Interviewer: The target is the Escherichia coli UPF0758 protein YfjY: MMEQSLIPQTPVLPLTAQRTVKRALTLLDRHLRETGVAFTSTQAARDWLKLKMAGLEREEFMMLYLNQQNQLIAHETLFAGSISSTEVHPREVVKRALYFNAAAVILAHNHPSGDTTPSQADKTITQRLVQALQLVDIRVPDHLIVGGRQIYSFAEHGLL

The starting design is a 91-residue minibinder: SNGGNASLATVRRKEAEGARATAALFREMPRFADDIYEYKKEARENGGSVSRRSARKFERSARRTDRKTDALSERIDEAREKARIYARALQ

A model of the two together, with the target as the first chain:
């Protein structure tokens, strides 16, 4: 039997792995800022999001703020909790996007279950945010749902 | 390039080296994220616990990720510094 003594009160990740995640993301953020390397490919954004969200224990809704060249200039978690039960306020989204002087915003959130299928609430809030941001000339190129190994793109499925 | 030190081509080559190392750093992210997902999935399916074998495999993955990200970060820094030096020599 290869299943032996287990760690009954382990944090979600061992501390060494948490430090590895933090260090990798910190180094990447530093190099993106210094080199001006952009999220000019959808794959780069997906790769970054997979690690960023892999350590999360709950749903979080994130904004990736882009300049005119689609380079990442900032990111932040705007809300924590299930998006279907979370109030995502267009007023706050617009305020934060303007604060960063964003030309575009990629929306992202995770499904801890691993199922990336967007809910009706996901679709509804996405359309509301696109409409609000459009009024102030901010593009929404995509909304990405991260579920472990899988990422669902609204744009690839014709929803954006 | 004449002599190699101050040509625009040399600056562009060093910038390309930095960009390639940055892309490689990006590629390490999904690899480690997949291992995190498998670790968490096993824990979730087994009441919060993972096997000793899975724990060892995961720790090896974390150490590999540390080594690769450190090495790639150093390569990016070196390429950027050389590009700066060569660009200044053009002035």
């Amino acid at each position: 039997m290869m299943e032996q003594s287990l760690i009954p009160q382990t944090p979600v990740l061992p501390l060494t792995a948490q430090r590895t995640v933090k260090r990798a993301l910190t180094l990447l953020d530093r190099h993106l800022r210094e080199t001006g390397v952009a999220f000019t490919s959808t794959q780069a954004a997906r790769d970054w999001l997979k690690l960023k969200m892999a350590g999360l224990e709950r749903e979080e809704f994130m904004m990736l703020y882009l300049n005119q060249q689609n380079q990442l200039i900032a990111h932040e978690t705007l809300f924590a909790g299930s998006i279907s039960s979370t109030e995502v306020h267009p007023r706050e989204v617009v305020k934060r996007a303007l604060y960063f002087n964003a030309a575009a915003v990629i929306l992202a959130h995770n499904h801890p279950s691993g199922d990336t299928t967007p809910s009706q609430a996901d679709k509804t809030i996405t359309q509301r945010l696109v409409q609000a941001l459009q009024l102030v000339d901010i593009r929404v190129p995509d909304h990405l749902i991260v579920g472990g190994r899988q990422i669902y793109s609204f744009a690839e499925h014709g929803l954006l | 390039s004449n002599g190699g030190n101050a040509s625009l081509a040399t600056v562009r080559r060093k910038e390309a080296e930095g960009a390639r190392a940055t892309a490689a750093l990006f590629r390490e992210m999904p690899r480690f994220a997949d291992d995190i997902y498998e670790y968490k999935k096993e824990a979730r399916e087994n009441g919060g616990s993972v096997s000793r074998r899975s724990a060892r495999k995961f720790e090896r993955s974390a150490r590999r990720t540390d080594r690769k990200t450190d090495a790639l970060s150093e390569r990016i820094d070196e390429a950027r510094e050389k590009a700066r030096i060569y660009a200044r020599a053009l002035q």

Where do they meet?

Designer: Two binder helices lie against a mostly helical site. The target offers nonpolar side chains such as Leu13, Leu28, Leu32, Trp48 and Leu51, along with charged ones such as Arg23, Arg30, Glu34 and Arg149. Every structure and binding outcome here is computed, not measured.

Interviewer: Each mutant is compared with the parent sequence, the best design so far. Is Ser49 to Arg likely to gain or lose affinity?

Designer: Likely to lose it. Neither residue keeps a steady target contact from this binder loop. Elsewhere, binder Thr22, Leu25 and Phe26 change partners, but the contacts offer no clear cause.

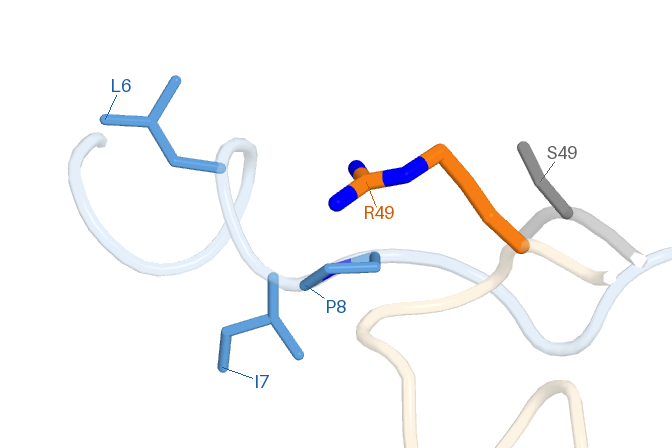
Binder Ser49 to Arg, with the old side chain gray, the new one orange, and target Leu6, Ile7 and Pro8 blue. In every panel, a dashed line is a polar contact in that particular model; the description keeps to bonds found in a majority of the models.

Interviewer: Would you expect Lys40 to Tyr to loosen the binder's hold?

Designer: Yes, the predicted hold is far looser. In the first helix, lysine rests against target Leu13 and hydrogen-bonds to the backbone of Ala54 and Leu56. Tyrosine still meets Leu13 but bonds to the target backbone at Pro11 and Gly55 instead. The rigid ring may fit poorly where a flexible chain sat.

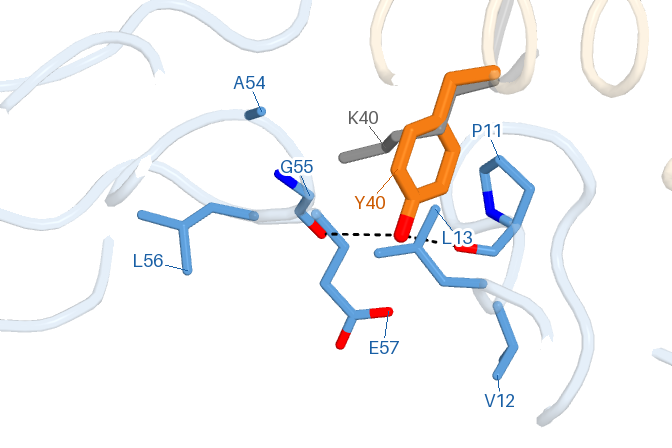
Binder Lys40 to Tyr, with target Pro11, Leu13, Ala54, Gly55 and Leu56.

Interviewer: How does the Arg80 to Leu mutant bind compared with the parent sequence?

Designer: More tightly, by prediction, so the edit is carried forward. Arginine, in the second helix, forms a salt bridge with target Glu34 and touches Thr35; leucine lies against both. Exposed salt bridges often yield little because water competes for the charges, so compact nonpolar packing may be worth more here.

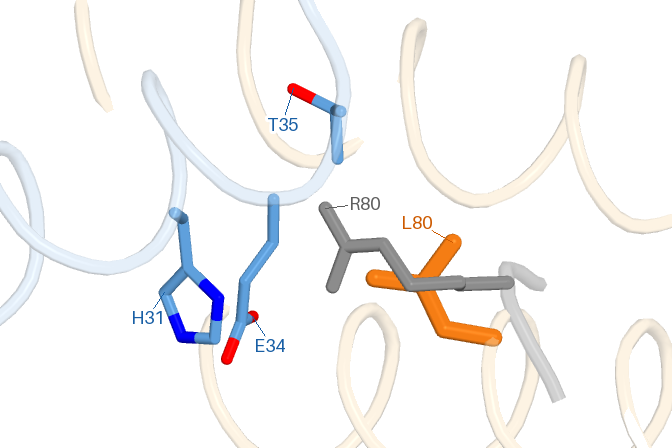
Binder Arg80 to Leu, with target His31, Glu34 and Thr35.

Interviewer: What is the expected outcome of Tyr37 to Trp?

Designer: Likely comparable binding, so tyrosine stays. From the first helix it meets target Gly148 and Arg149. The larger tryptophan keeps those and reaches Pro112, Ser113 and Gly114 too. These small loop residues may offer too little hydrophobic surface to reward a bigger ring.

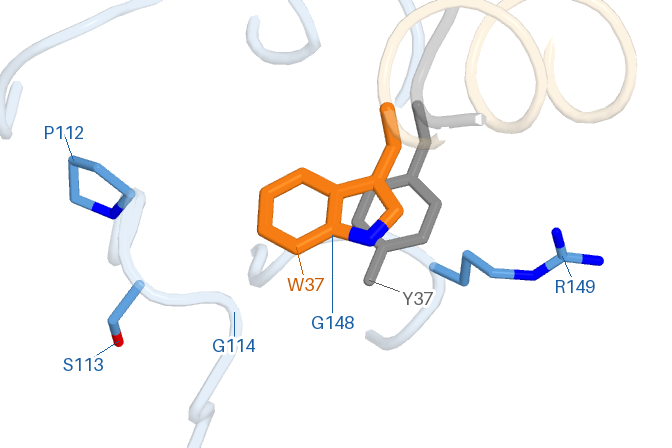
Binder Tyr37 to Trp, with target Pro112, Ser113, Gly114, Gly148 and Arg149.

Interviewer: Is Lys40 to Leu likely to gain or lose affinity?

Designer: Neither; predicted affinity holds, and lysine stays. Leucine gives up the backbone hydrogen bonds and a salt bridge to target Glu57 seen in this parent sequence. It sits against target Pro11, Val12 and Leu13, and that nonpolar contact may compensate.

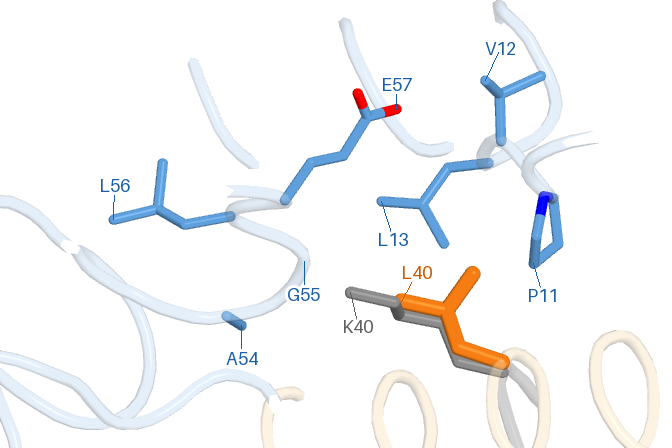
Binder Lys40 to Leu, with target Pro11, Val12, Leu13 and Glu57.

Interviewer: Would you expect Met29 to Gly to loosen the hold?

Designer: No, it is predicted to tighten slightly, and glycine joins the parent sequence. Methionine reaches from the first helix to target Ala24, Leu28 and Leu51, whereas glycine only grazes Leu51. Meanwhile, binder Leu25 picks up target His31, and binder Pro30 picks up target Lys50. Removing bulk may let the helix settle, despite glycine's usual cost to helix stability.

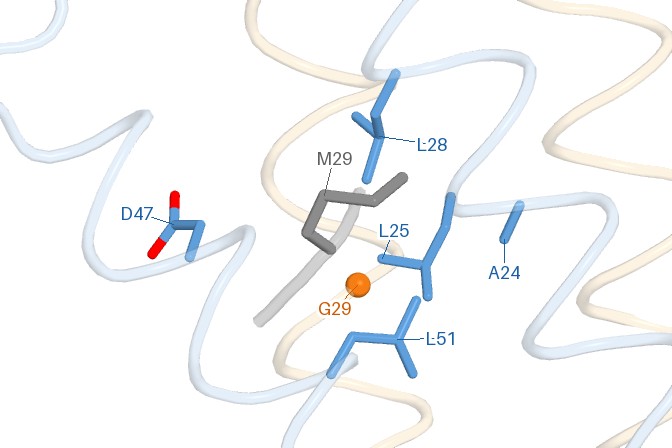
Binder Met29 to Gly, with target Ala24, Leu28 and Leu51.

Interviewer: Describe how the Ala87 to Glu mutant binds.

Designer: Much as the parent sequence does in the prediction, so alanine remains. Neither residue has a lasting target contact from this far end of the second helix, and the new charge probably faces water.

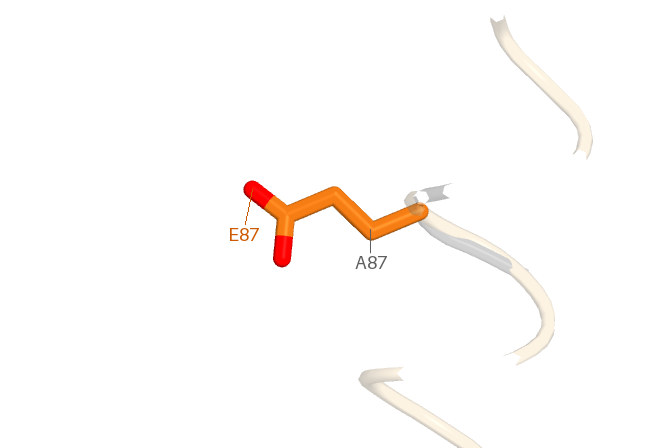
Binder Ala87 to Glu, with the old binder laid onto the new pose and no target residue near enough to draw.

Interviewer: What outcome do you expect from Val50 to Leu?

Designer: Likely comparable affinity, and the edit is left out. Valine, in the binder's loop, only brushes target Ile7, and the longer leucine finds no steady partner. There seems to be little packing at stake.

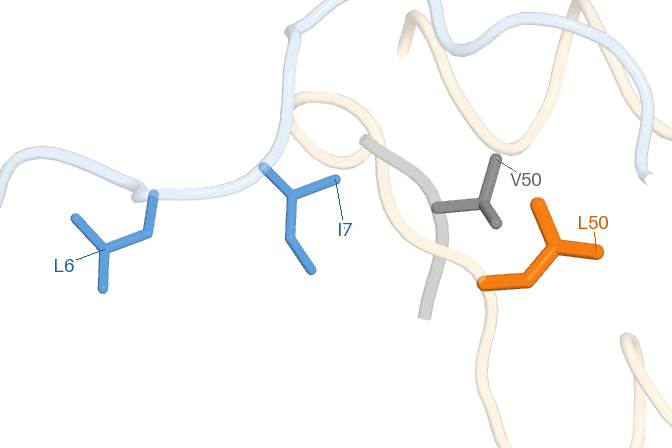
Binder Val50 to Leu, with target Leu6 and Ile7.

Interviewer: Assess whether Pro30 to Tyr gains or loses affinity.

Designer: It is predicted to lose affinity, so proline stays. Both residues meet target Asp47 and Lys50 from the first helix. Nearby, binder Phe26 trades target Leu32 and Ala44 for Phe39 and Trp48. The larger ring may shift the helix without finding new partners itself, though similar shifts also occur without a penalty.

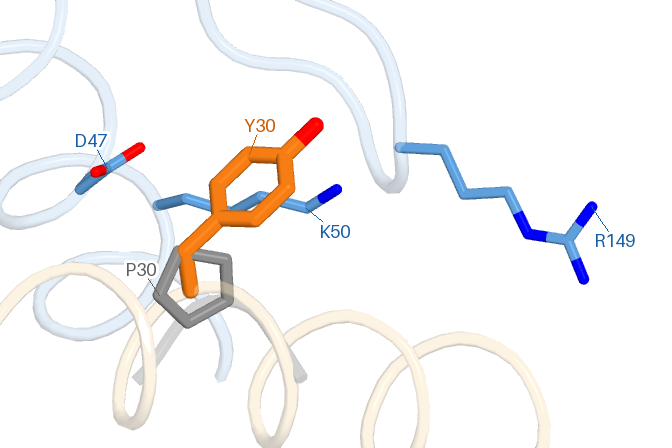
Binder Pro30 to Tyr, with target Asp47, Lys50 and Arg149.

Interviewer: Would Arg52 to Glu loosen the hold?

Designer: No, the modelled hold is about unchanged, and arginine is retained. Neither side chain steadily engages the target from the start of the second helix, which may be why reversing the charge is tolerated. Binder Glu38 loses its salt bridge to target Arg149 at no evident net cost.

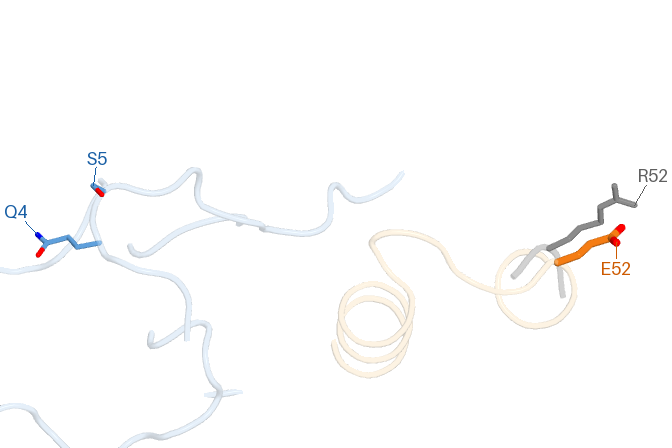
Binder Arg52 to Glu, with target Gln4 and Ser5.

Interviewer: How does the Asp77 to Ser mutant compare?

Designer: It is predicted to bind about as well, so the parent sequence stands. Aspartate, in the second helix, forms a salt bridge with target Arg30 but sits near the negative Glu34. Serine hydrogen-bonds to Arg30 instead. Losing an attraction and a repulsion together may roughly balance out.

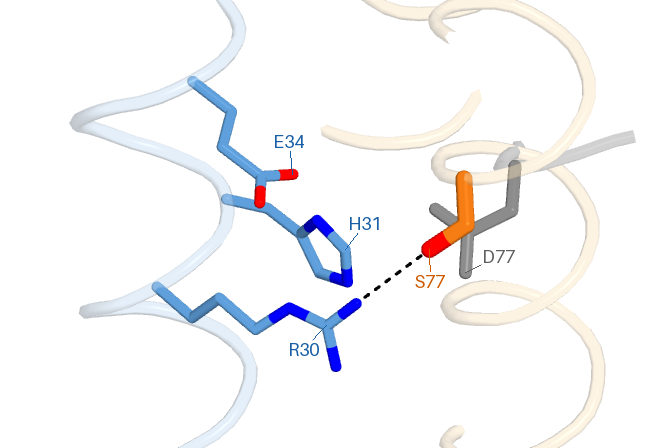
Binder Asp77 to Ser, with target Arg30, His31 and Glu34.

Interviewer: What is expected of Lys40 to Leu now that the parent sequence carries Gly29?

Designer: Predicted binding is slightly impaired, so lysine stays. Leucine again gives up the hydrogen bonds to target Ala54 and Leu56. This time it touches Leu13 and Gly55, without Pro11 or Val12, so its packing may repay less of the loss.

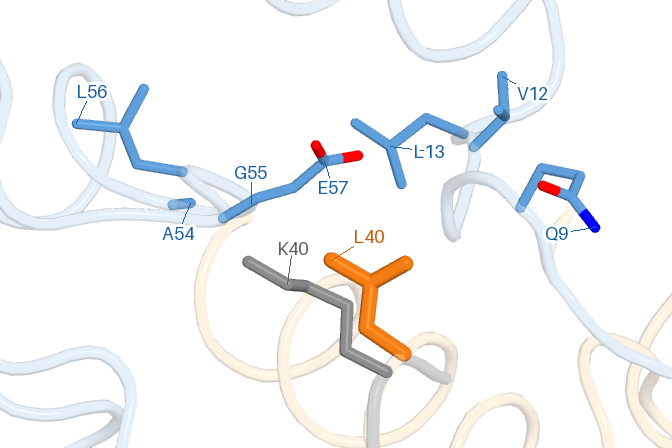
Binder Lys40 to Leu, with target Leu13, Ala54, Gly55 and Leu56.

Interviewer: Is Asp70 to Trp likely to gain or lose affinity?

Designer: Neither; affinity is expected to hold, and aspartate remains. Its salt bridge from the second helix to target Arg23 disappears, while tryptophan only skims Arg23 and Leu27. That suggests the bridge is dispensable and the ring finds nowhere to bury itself.

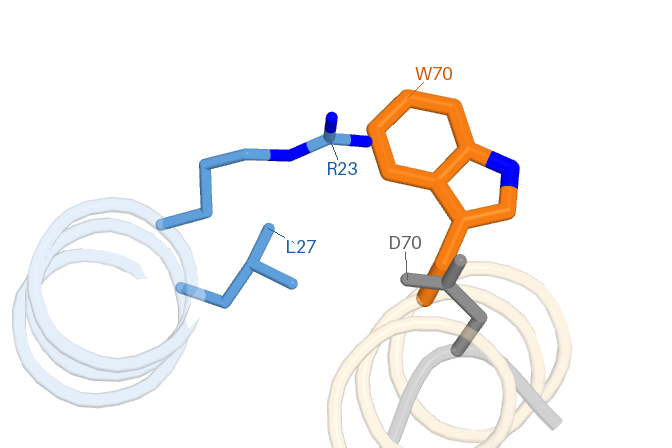
Binder Asp70 to Trp, with target Arg23 and Leu27.

Interviewer: Would you expect Lys40 to Glu to loosen the hold?

Designer: Yes, the predicted loss is large. Glutamate touches target Pro11 and Leu13 but cannot donate lysine's hydrogen bonds to the Ala54 and Leu56 backbone. Leucine loses those bonds at little cost, so the likelier trouble is a negative charge near the target's carbonyl oxygens and Glu57.

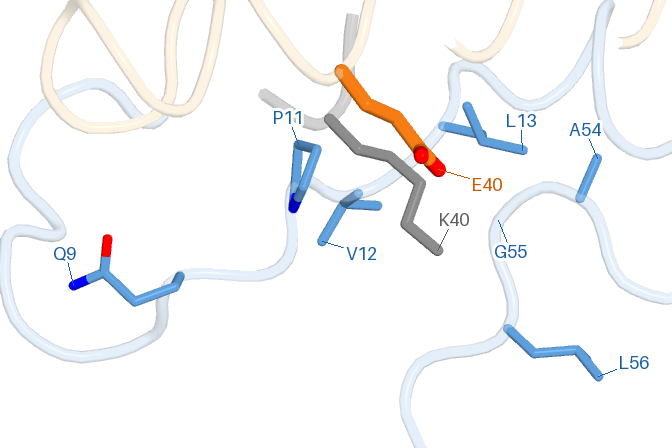
Binder Lys40 to Glu, with target Pro11, Leu13, Ala54 and Leu56.

Interviewer: How does Ser49 to Arg compare when made on the current parent sequence?

Designer: Computed binding is about the same, and serine stays. Here serine lightly brushes target Ile7 and Pro8, while arginine again has no steady partner. The earlier penalty does not recur, and the contacts don't show why.

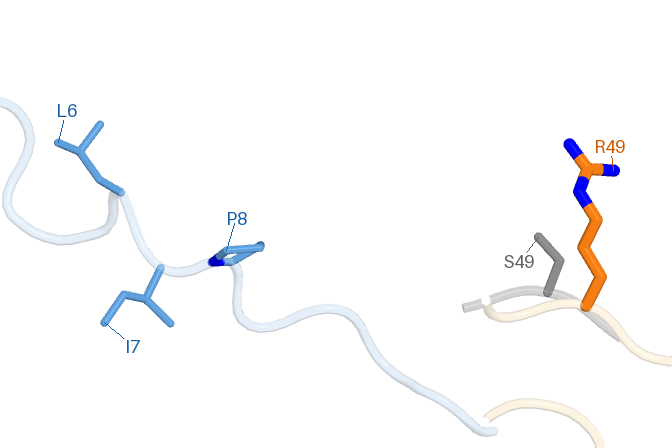
Binder Ser49 to Arg, with target Leu6, Ile7 and Pro8.

Interviewer: Give the expected outcome of Phe26 to Leu.

Designer: Predicted binding improves, and the edit is carried forward. Phenylalanine, in the first helix, contacts target Leu28, Leu32 and Ala44. Leucine keeps these and adds Trp48, while binder Thr22 gains target His31 and Leu32, and binder Glu59 hydrogen-bonds to target Thr16. Although a few contacts elsewhere lapse, the smaller, branched side chain seems to seat better in this hydrophobic patch.

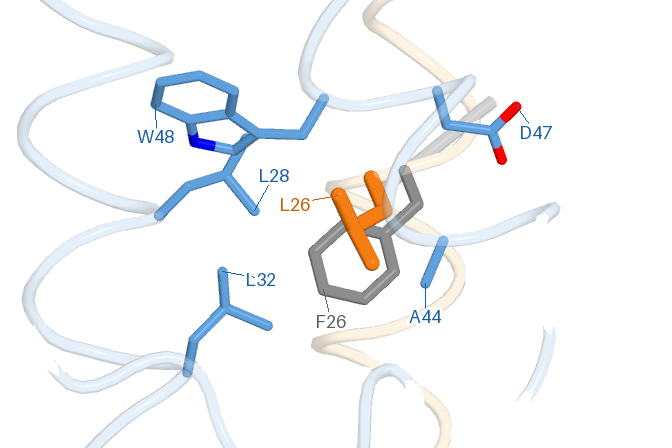
Binder Phe26 to Leu, with target Leu28, Leu32, Ala44 and Trp48.

Interviewer: Is Leu26 to Met likely to gain or lose affinity?

Designer: It is predicted to lose a great deal, so leucine stays. Methionine retains target Leu28, Ala44 and Trp48 but misses Leu32, and binder Thr22, Pro30 and Phe32 each lose a contact as others form. Both residues are nonpolar, so shape probably matters: an unbranched, flexible chain may fill the space less well.

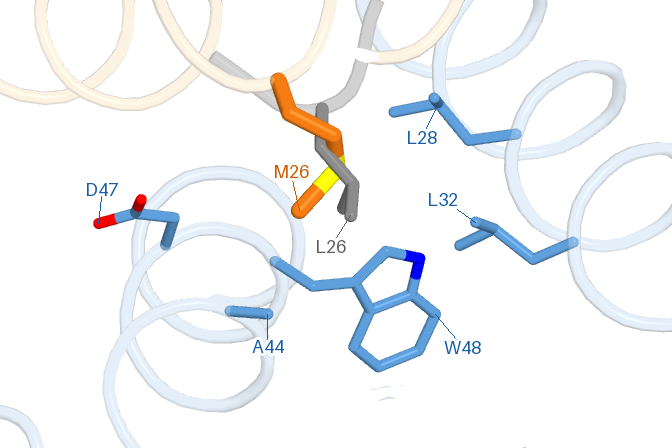
Binder Leu26 to Met, with target Leu28, Leu32, Ala44 and Trp48.

Interviewer: Which design comes out best overall?

Designer: The one combining Arg80 to Leu, Met29 to Gly and Phe26 to Leu. It is predicted to bind far better than the start, with a confidently modelled interface. Its sequence is: SNGGNASLATVRRKEAEGARATAALLREGPRFADDIYEYKKEARENGGSVSRRSARKFERSARRTDRKTDALSERIDEALEKARIYARALQ

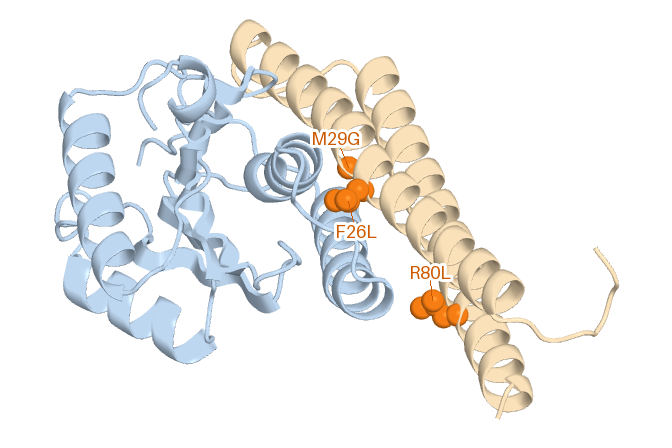
The final complex, with the target pale blue, the binder pale orange, and the changed binder residues Leu26, Gly29 and Leu80 as orange spheres.

Interviewer: What does this target want from a binder?

Designer: The predictions favor well-fitted nonpolar side chains over bulk. On the binder, that means leucine at 26 against target Leu28, Leu32, Ala44 and Trp48, leucine at 80 against target Glu34 and Thr35, and, slightly, glycine over methionine at 29. At 40 they favor lysine bonding to the target backbone, with leucine close behind.

Binder Phe32, Ile36 and Phe58 supply further nonpolar packing around target Leu13 and Ala17, and binder Asp66 hydrogen-bonds to target Thr20, though no mutant tests them. The edits at binder positions 37, 49, 50, 52, 70, 77 and 87 bring no predicted gain. The predictions argue most strongly against methionine at 26 and glutamate or tyrosine at 40, and also against tyrosine at 30.